# Side-chain swaps in a minibinder against Phi PVL-like protein

The target is Phi PVL-like protein.

Target sequence: MYSKESIVNMIGTHKMKCNVLADVIPEYDSNSIAQYGIQATLPKPQGENSSKVEDVVVRLERANKRYAQMLKEVEFINQSQQKLGHVDFCFLELLKKGYNRDAIIKKMPNSKLNRNNFLARRDELAEKIYLLQ

Starting binder sequence: SSAEREETRQFYIGLLRWKIATLQRQLDTFLALRREQGDEDVEVNLGIEILEGNIRSLRRKLMAALAAQ

Here is the predicted structure of the unmutated complex.
Amino acid sequence: MYSKESIVNMIGTHKMKCNVLADVIPEYDSNSIAQYGIQATLPKPQGENSSKVEDVVVRLERANKRYAQMLKEVEFINQSQQKLGHVDFCFLELLKKGYNRDAIIKKMPNSKLNRNNFLARRDELAEKIYLLQ
Amino acid sequence: SSAEREETRQFYIGLLRWKIATLQRQLDTFLALRREQGDEDVEVNLGIEILEGNIRSLRRKLMAALAAQ
Repeated sequence: MYSKESIVNMIGTHKMKCNVLADVIPEYDSNSIAQYGIQATLPKPQGENSSKVEDVVVRLERANKRYAQMLKEVEFINQSQQKLGHVDFCFLELLKKGYNRDAIIKKMPNSKLNRNNFLARRDELAEKIYLLQ
Repeated sequence: SSAEREETRQFYIGLLRWKIATLQRQLDTFLALRREQGDEDVEVNLGIEILEGNIRSLRRKLMAALAAQ
């Protein structure tokens, strides 16, 4: 169970960890959202659940325990994100991609984010994630 | 070692498919929300654009992995 402070750190280091993990699991390359204007076509859904993450963790633990811990932390944030409302989902995604405060405020005009409340709102987001454990 | 590389490739393909499915479920939730609220909510539309872009990126990686045999 992660502390709120650890979750704040995990949000802030998510991009870095994804880039490190991309050496062994290329789908964790986090660069794609930095470009504005994503006009993606919808792909077909194929549902299933979180036991796949544990399979990846086991494989990484045989190779390197540090990568396994990074993956656990990255996927904890990703899985928590699925349980958030749409405003918090977007806020977290922009934080994960490394957008700065002013860029996030501009991209989310209905969120009531501003320079004065930004860090408090990030901490509130981390608390919501903490309570989902 | 050739068998190990193929096993790793198949493991990677499975992981990509799982991530795509996970993001597709999230996208379906946002599309349903847009249908309920109308298509003028900036944050709902932003979430859809984010998810579509992420899924497209993963599908490109999946296609490359499938072609690499």

Every structure and effect on binding described here comes from a structure prediction model, so each is presumably a fair guess, but none is a measurement.

## Along the binder's two helices

The first design, Y12N+G47M, scores far below the start. Binder Y12, on helix 1, originally rests against target P26 and E27, while G47, on helix 2, just grazes target F89 and C90. The variant cannot be placed reliably on the target, so the cause could be the lost ring, the added bulk or both.

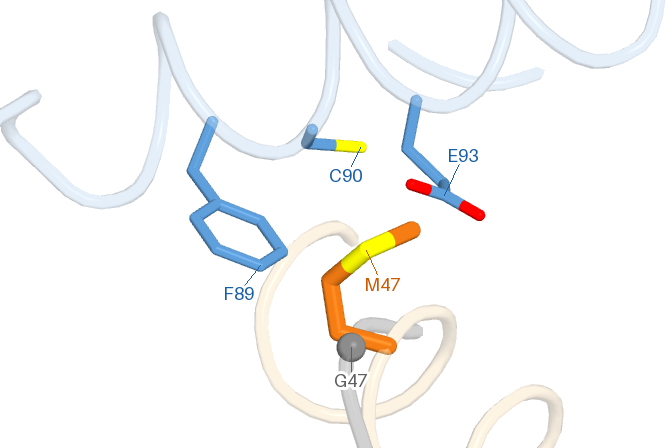
G47M beside target F89, C90 and E93, with the old side chain in gray, the new one in orange and target residues in blue. These views use one predicted model apiece and draw its polar contacts as dashes; the description keeps to bonds found in a majority of the models.

L51P is predicted to destabilize the complex severely. The leucine on helix 2 lies against target F89, whereas the proline has no lasting partner and the binder sits differently. Proline also lacks the backbone NH that a helix uses for hydrogen bonding, so a distorted helix may compound the lost hydrophobic contact.

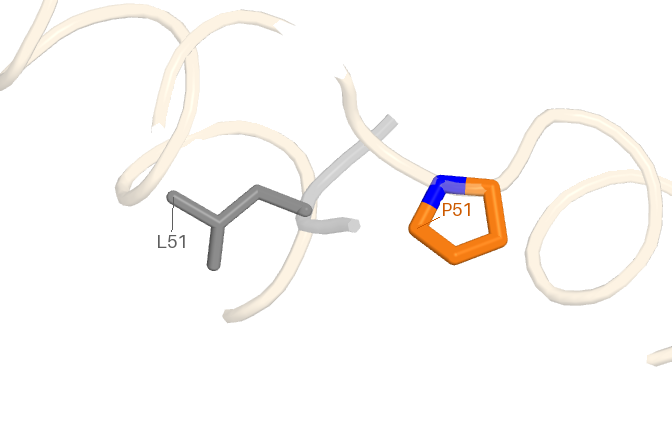
L51P, with the old binder laid onto the new pose and no target residue near enough to draw.

With A21L+E43R+I55L, predicted affinity decreases sharply, and no convincing binding mode emerges. Binder A21 and I55 have no regular partners in the start. E43, however, nestles against target V87, M108 and N110, hydrogen bonding to the backbone of N110 and S111 and to the N110 side chain. Replacing this acceptor with a long, positive donor is the likeliest cause, though the swaps are not separated.

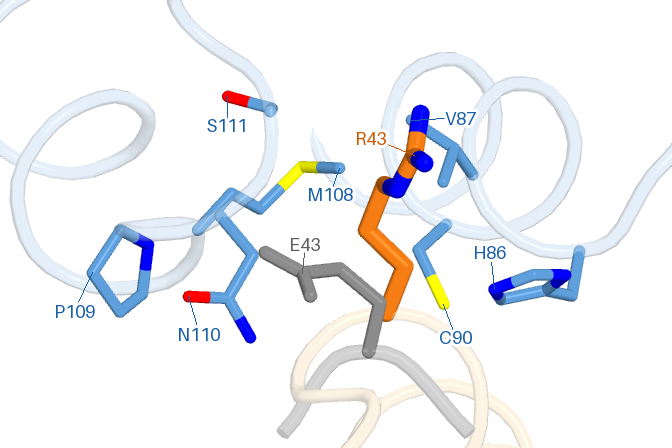
E43R laid onto the earlier pose, among target H86, V87, C90 and M108 through S111.

E7Q+E49H scores below the start. Binder E7 loses a glancing contact with target R59, position 49 stays uninvolved, and the pose shifts. Removing two negative charges might matter, but the contacts say little about why.

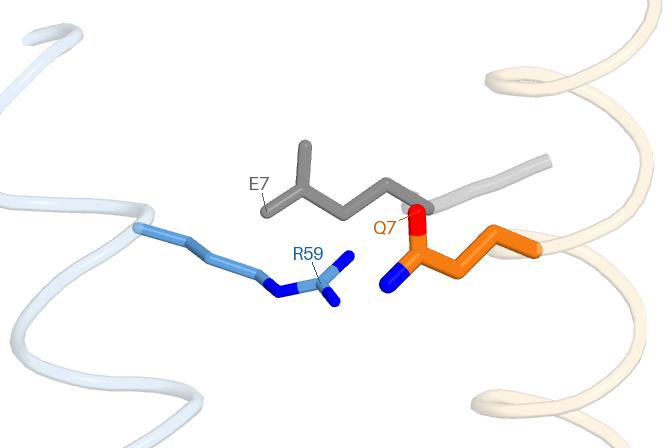
E7Q shown with target R59.

R56I is predicted to be neutral. Neither arginine nor isoleucine at this helix 2 position holds on to the target, which fits the indifference to such different chemistry. The start remains the running best.

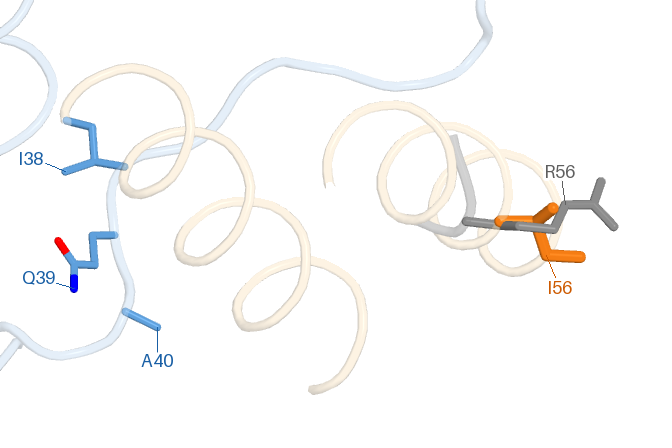
R56I shown with target I38, Q39 and A40.

Y12F scores about level with the start and is not kept. In a shifted pose, the ring still leans on target E27 but no longer on P26. The tyrosine hydroxyl therefore seems to contribute little.

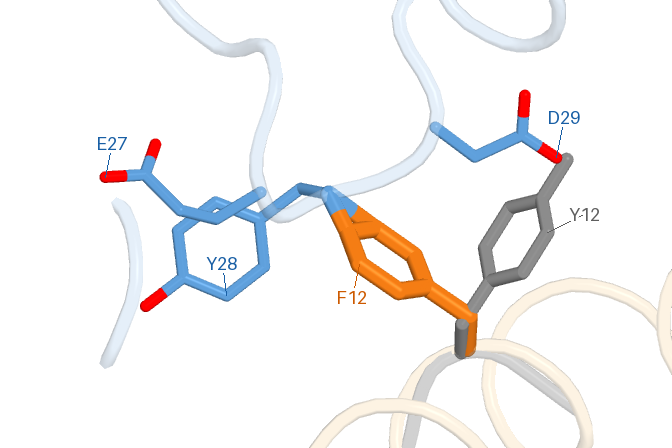
Y12F near target E27, Y28 and D29, with the old binder laid onto the new pose.

## Helix 2, target C90 and the N110 loop

E43Y+G53D is predicted to be highly damaging. Binder G53 has no target contact to lose, while E43 ties the binder to the target's N110 loop. A bulky tyrosine probably cannot reproduce the carboxylate's hydrogen bonds. Still, the variant's placement is too uncertain to inspect, and the new aspartate may do harm of its own.

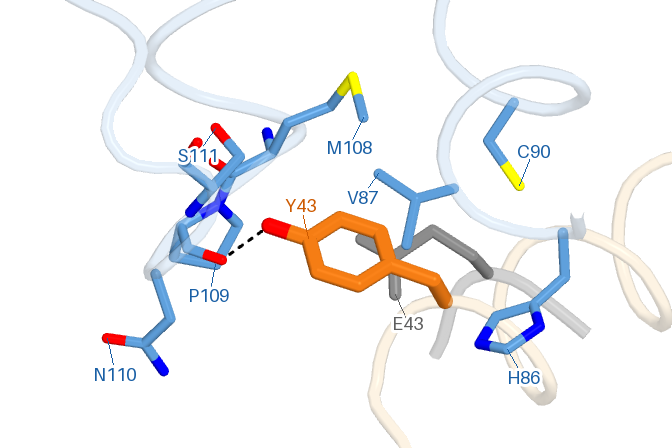
E43Y with target H86, V87, C90 and M108 through S111.

G47M on its own scores far below the start. Where glycine lightly brushes target F89 and C90, methionine leaves the model without a trustworthy pose. Helix 2 probably passes too close to the target here to admit a long side chain. This swap would be enough to account for the first design's result, leaving the effect of Y12N unknown.

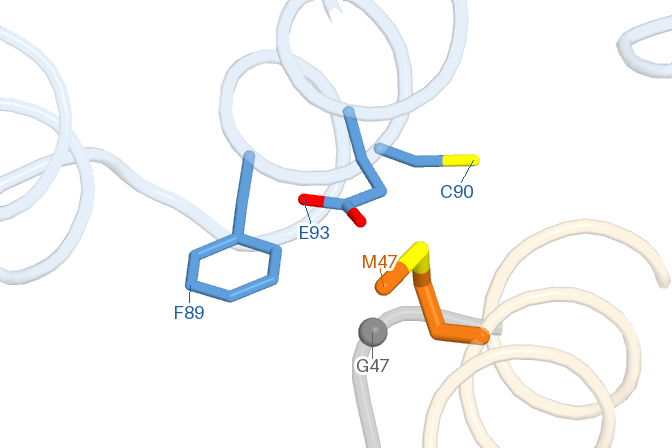
G47M facing target F89, C90 and E93.

Predicted affinity decreases with E43V. Valine keeps nonpolar contact with target V87 and M108 and reaches C90, which binder F30 also meets as the pose shifts. But all of the glutamate's hydrogen bonds to target N110 and S111 are gone. The extra packing apparently cannot make up for them, which suggests that the carboxylate itself matters.

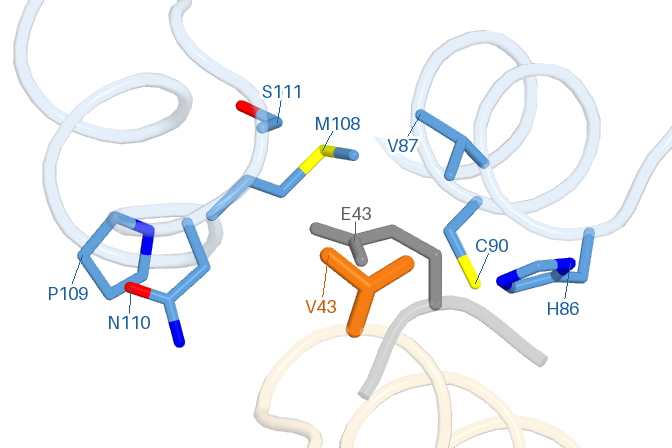
E43V amid target V87, C90, M108, N110 and their neighbors.

I55Y is predicted to be tolerated, with no real gain or loss. The pose moves, but this binder position engages the target with neither side chain, so the ring presumably has room and nothing useful to do. The start is still the running best.

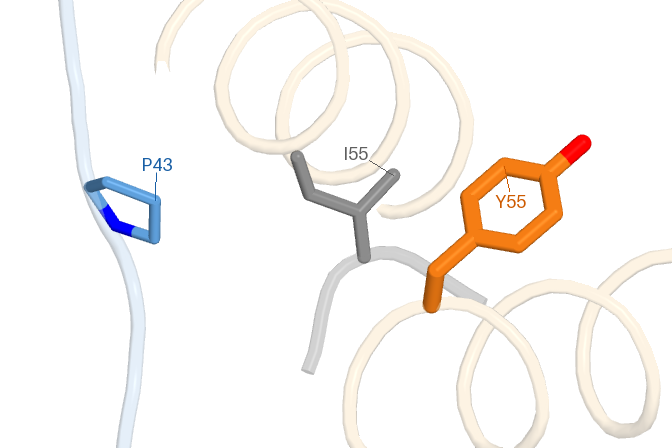
I55Y shown with target P43.

## Around target H86 and F89

V44L is predicted to stabilize the complex and becomes the running best. Both side chains sit against target H86, and as the binder adjusts, its L33 lets go of that histidine. Leucine reaches farther and suits a helix better than the beta-branched valine. Either property could help, although the contacts alone do not explain the gain. The following designs carry L44 unless it is swapped again.

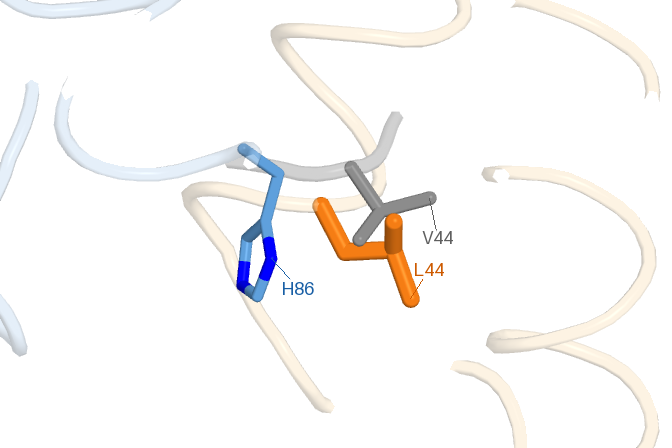
V44L next to target H86.

F30N+L51Y scores far below the new running best. Binder F30 normally covers target H86 and F89, and L51 meets the same F89 from the other helix. The variant finds no dependable pose. One swap shrinks this hydrophobic patch and makes it polar, while the other may crowd it, and their shares cannot be told apart.

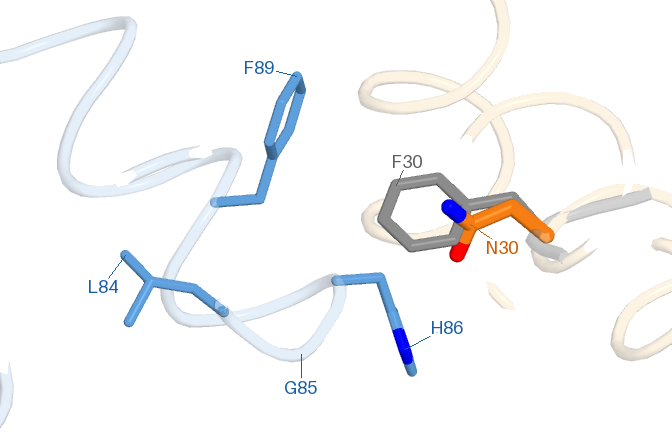
F30N laid onto the earlier pose, with target L84, G85, H86 and F89.

Q26W is predicted to be strongly deleterious. In the running best, this helix 1 glutamine hydrogen bonds to the backbone of target Q82 and lies along Q82 and F89. Tryptophan touches target Q82 and K83 instead, giving up both the hydrogen bond and F89. The site seems to favor a slim, flexible side chain with a polar tip over a broad ring.

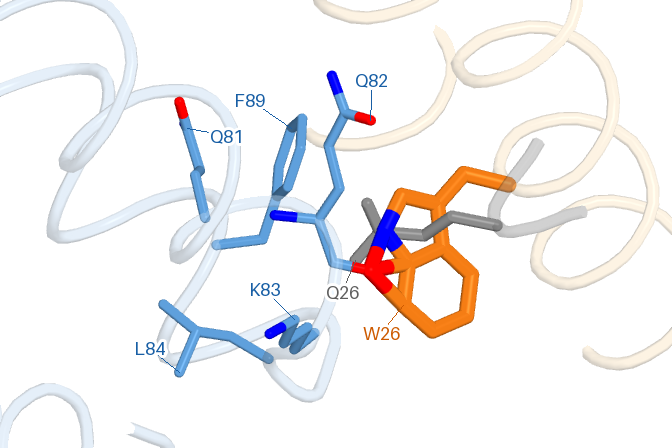
Q26W with target Q81 through L84 and F89.

Y12R+F30Y+E43N brings a large decrease in predicted affinity. Binder Y12 has no consistent partner in the running best, and arginine there gains a salt bridge to target E27. Meanwhile, Y30 keeps target H86 but loses F89, N43 retains only target V87, and binder Q26 loses its backbone hydrogen bond. Asparagine may be too short to reach the N110 loop, and the combined losses appear to outweigh the new charge pair.

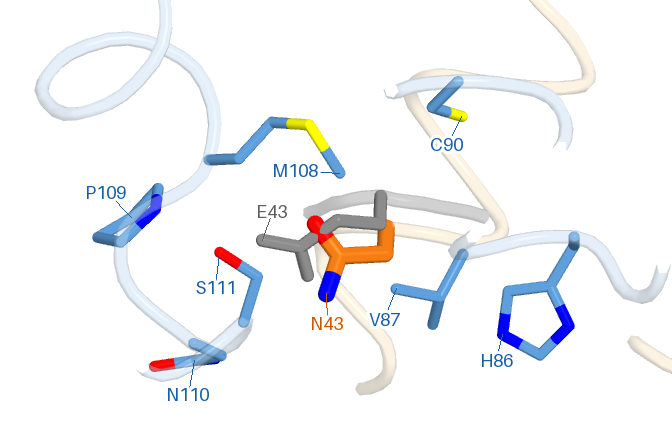
E43N with target H86, V87, C90 and M108 through S111.

L23A+F30L+L44E is predicted to destabilize the complex greatly. Alanine gives up the contact that binder L23 makes with target Q82, L30 reaches target H86 but not F89, and E44 only skims H86. Binder Q26 also loses its hydrogen bond to target Q82, and E43 slips off target V87. The packing thins in several places at once, so no single swap can take the blame.

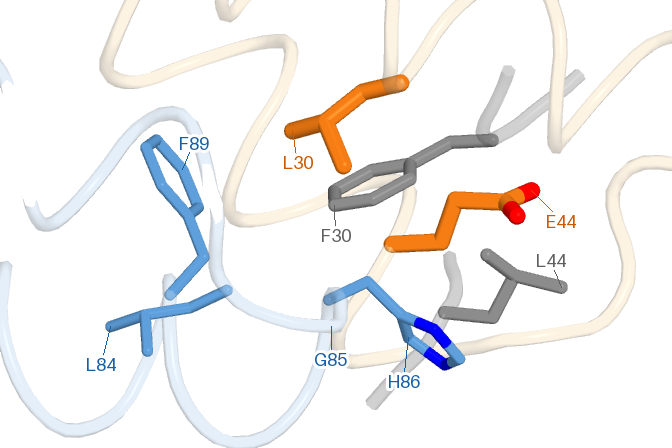
F30L and L44E around target L84, G85, H86 and F89.

F30R alone scores far below the running best. In place of the ring's snug fit on target H86 and F89, arginine makes only faint contact with those residues and L84. Binder Q26 comes away from F89 too. This isolates position 30 and suggests that a flexible, charged chain is a poor substitute for a flat hydrophobic face beside the two target rings.

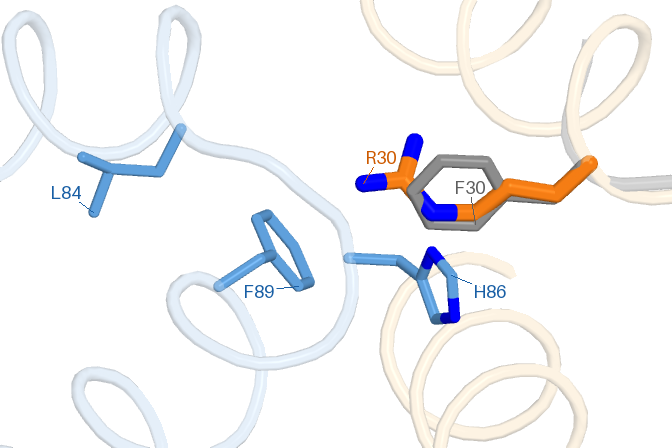
F30R near target L84, H86 and F89, with the old binder laid onto the new pose.

L44F+N54L is predicted to be very damaging. Phenylalanine still meets target H86, while position 54 loses a marginal contact with target E93, and the pose shifts. Such small contact changes do not explain so large a drop. The rigid ring may be too bulky at 44, but N54L cannot be excluded.

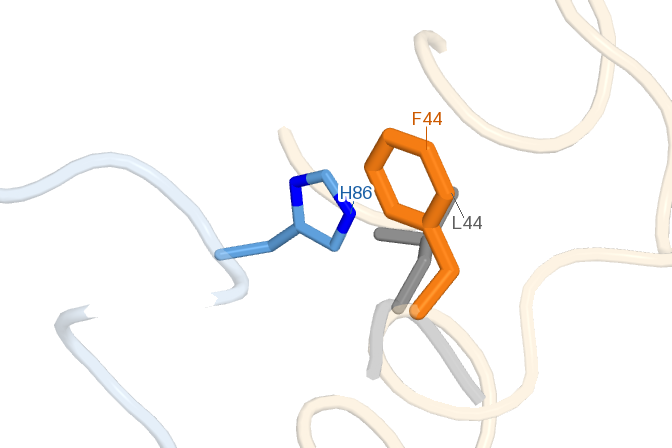
L44F beside target H86, with the old binder laid onto the new pose.

## Near target Q82 and K107

F11E+L23N+E40D scores above the running best, and all three swaps are carried forward. Binder position 11 is off the target before and after, and loop position 40 stays in slight contact with target N110. The clearest change is at 23, where leucine's packing against target Q82 becomes a hydrogen bond, a natural pairing for two amides. Binder F30 also picks up target G85, while Q26 leaves target F89. The new hydrogen bond plausibly contributes, but no design tests it alone.

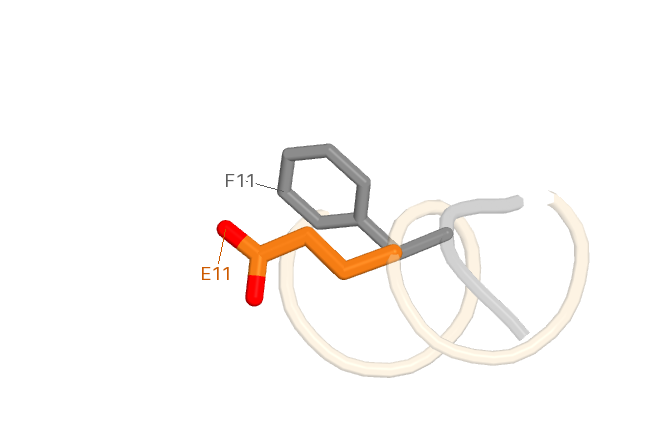
F11E, with no target residue close enough to be drawn.

R17Q+L46M is predicted to be beneficial and takes over as the running best. Binder position 17 has no steady partner either way. At 46, methionine keeps leucine's contact with target C90 and extends to K107, and in the adjusted pose binder E43 gains a hydrogen bond to the side chain of target N110. The longer, more flexible chain may seat this end of helix 2 better, though R17Q could also help indirectly.

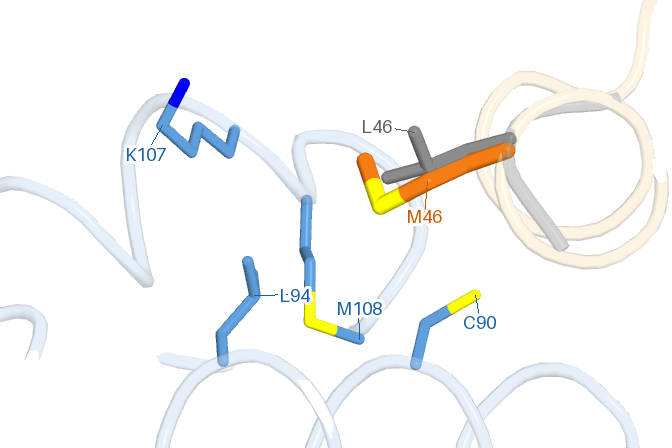
L46M with target C90, L94, K107 and M108, the old binder laid onto the new pose.

## The interface as a whole

The best design overall combines F11E+R17Q+L23N+E40D+V44L+L46M. It scores far above the start, and its interface is predicted with confidence.

Final binder sequence: SSAEREETRQEYIGLLQWKIATNQRQLDTFLALRREQGDDDVELNMGIEILEGNIRSLRRKLMAALAAQ

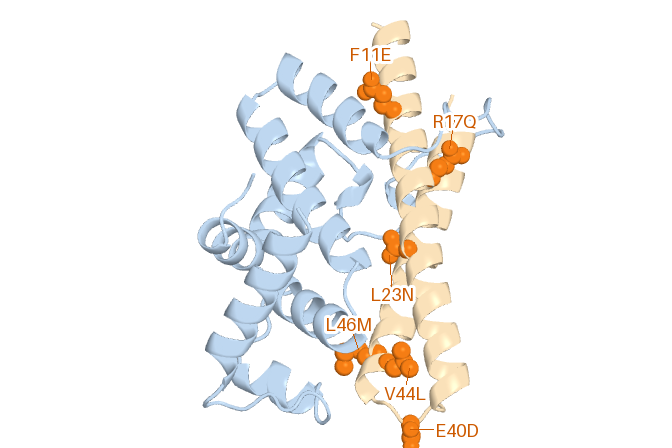
The whole final complex, with the target in pale blue, the binder in pale orange and side chains that differ from the start as orange spheres.

The predictions favor a hydrophobic center built around target H86, F89 and C90. On the binder, that means phenylalanine at 30, leucine rather than valine at 44, and leucine at 51, with I50 lying against target F89 and E93. Glycine at 47 appears to let helix 2 approach closely. Methionine at 46 extends the patch to target K107, although its benefit is seen only alongside another swap.

On either side, the predictions favor well-placed hydrogen bonds. Glutamate at binder position 43 outperforms every replacement tried against the target's N110 loop. Glutamine at 26 bonds to the backbone of target Q82 and L84 in the final complex, and asparagine at 23, on less direct evidence, suits Q82. Binder K19 pairs with target E75 and binder D41 with target H86, but neither is tested by a swap.

The changes to avoid, by these predictions, are a long side chain at binder position 47, proline at 51, a bulky ring at 26, arginine at 30 and loss of the carboxylate at 43. Charged or aromatic residues at 44 are suspect too, though they appear only in combinations. Binder positions 55 and 56 accept quite different side chains, and the hydroxyl at 12 seems dispensable.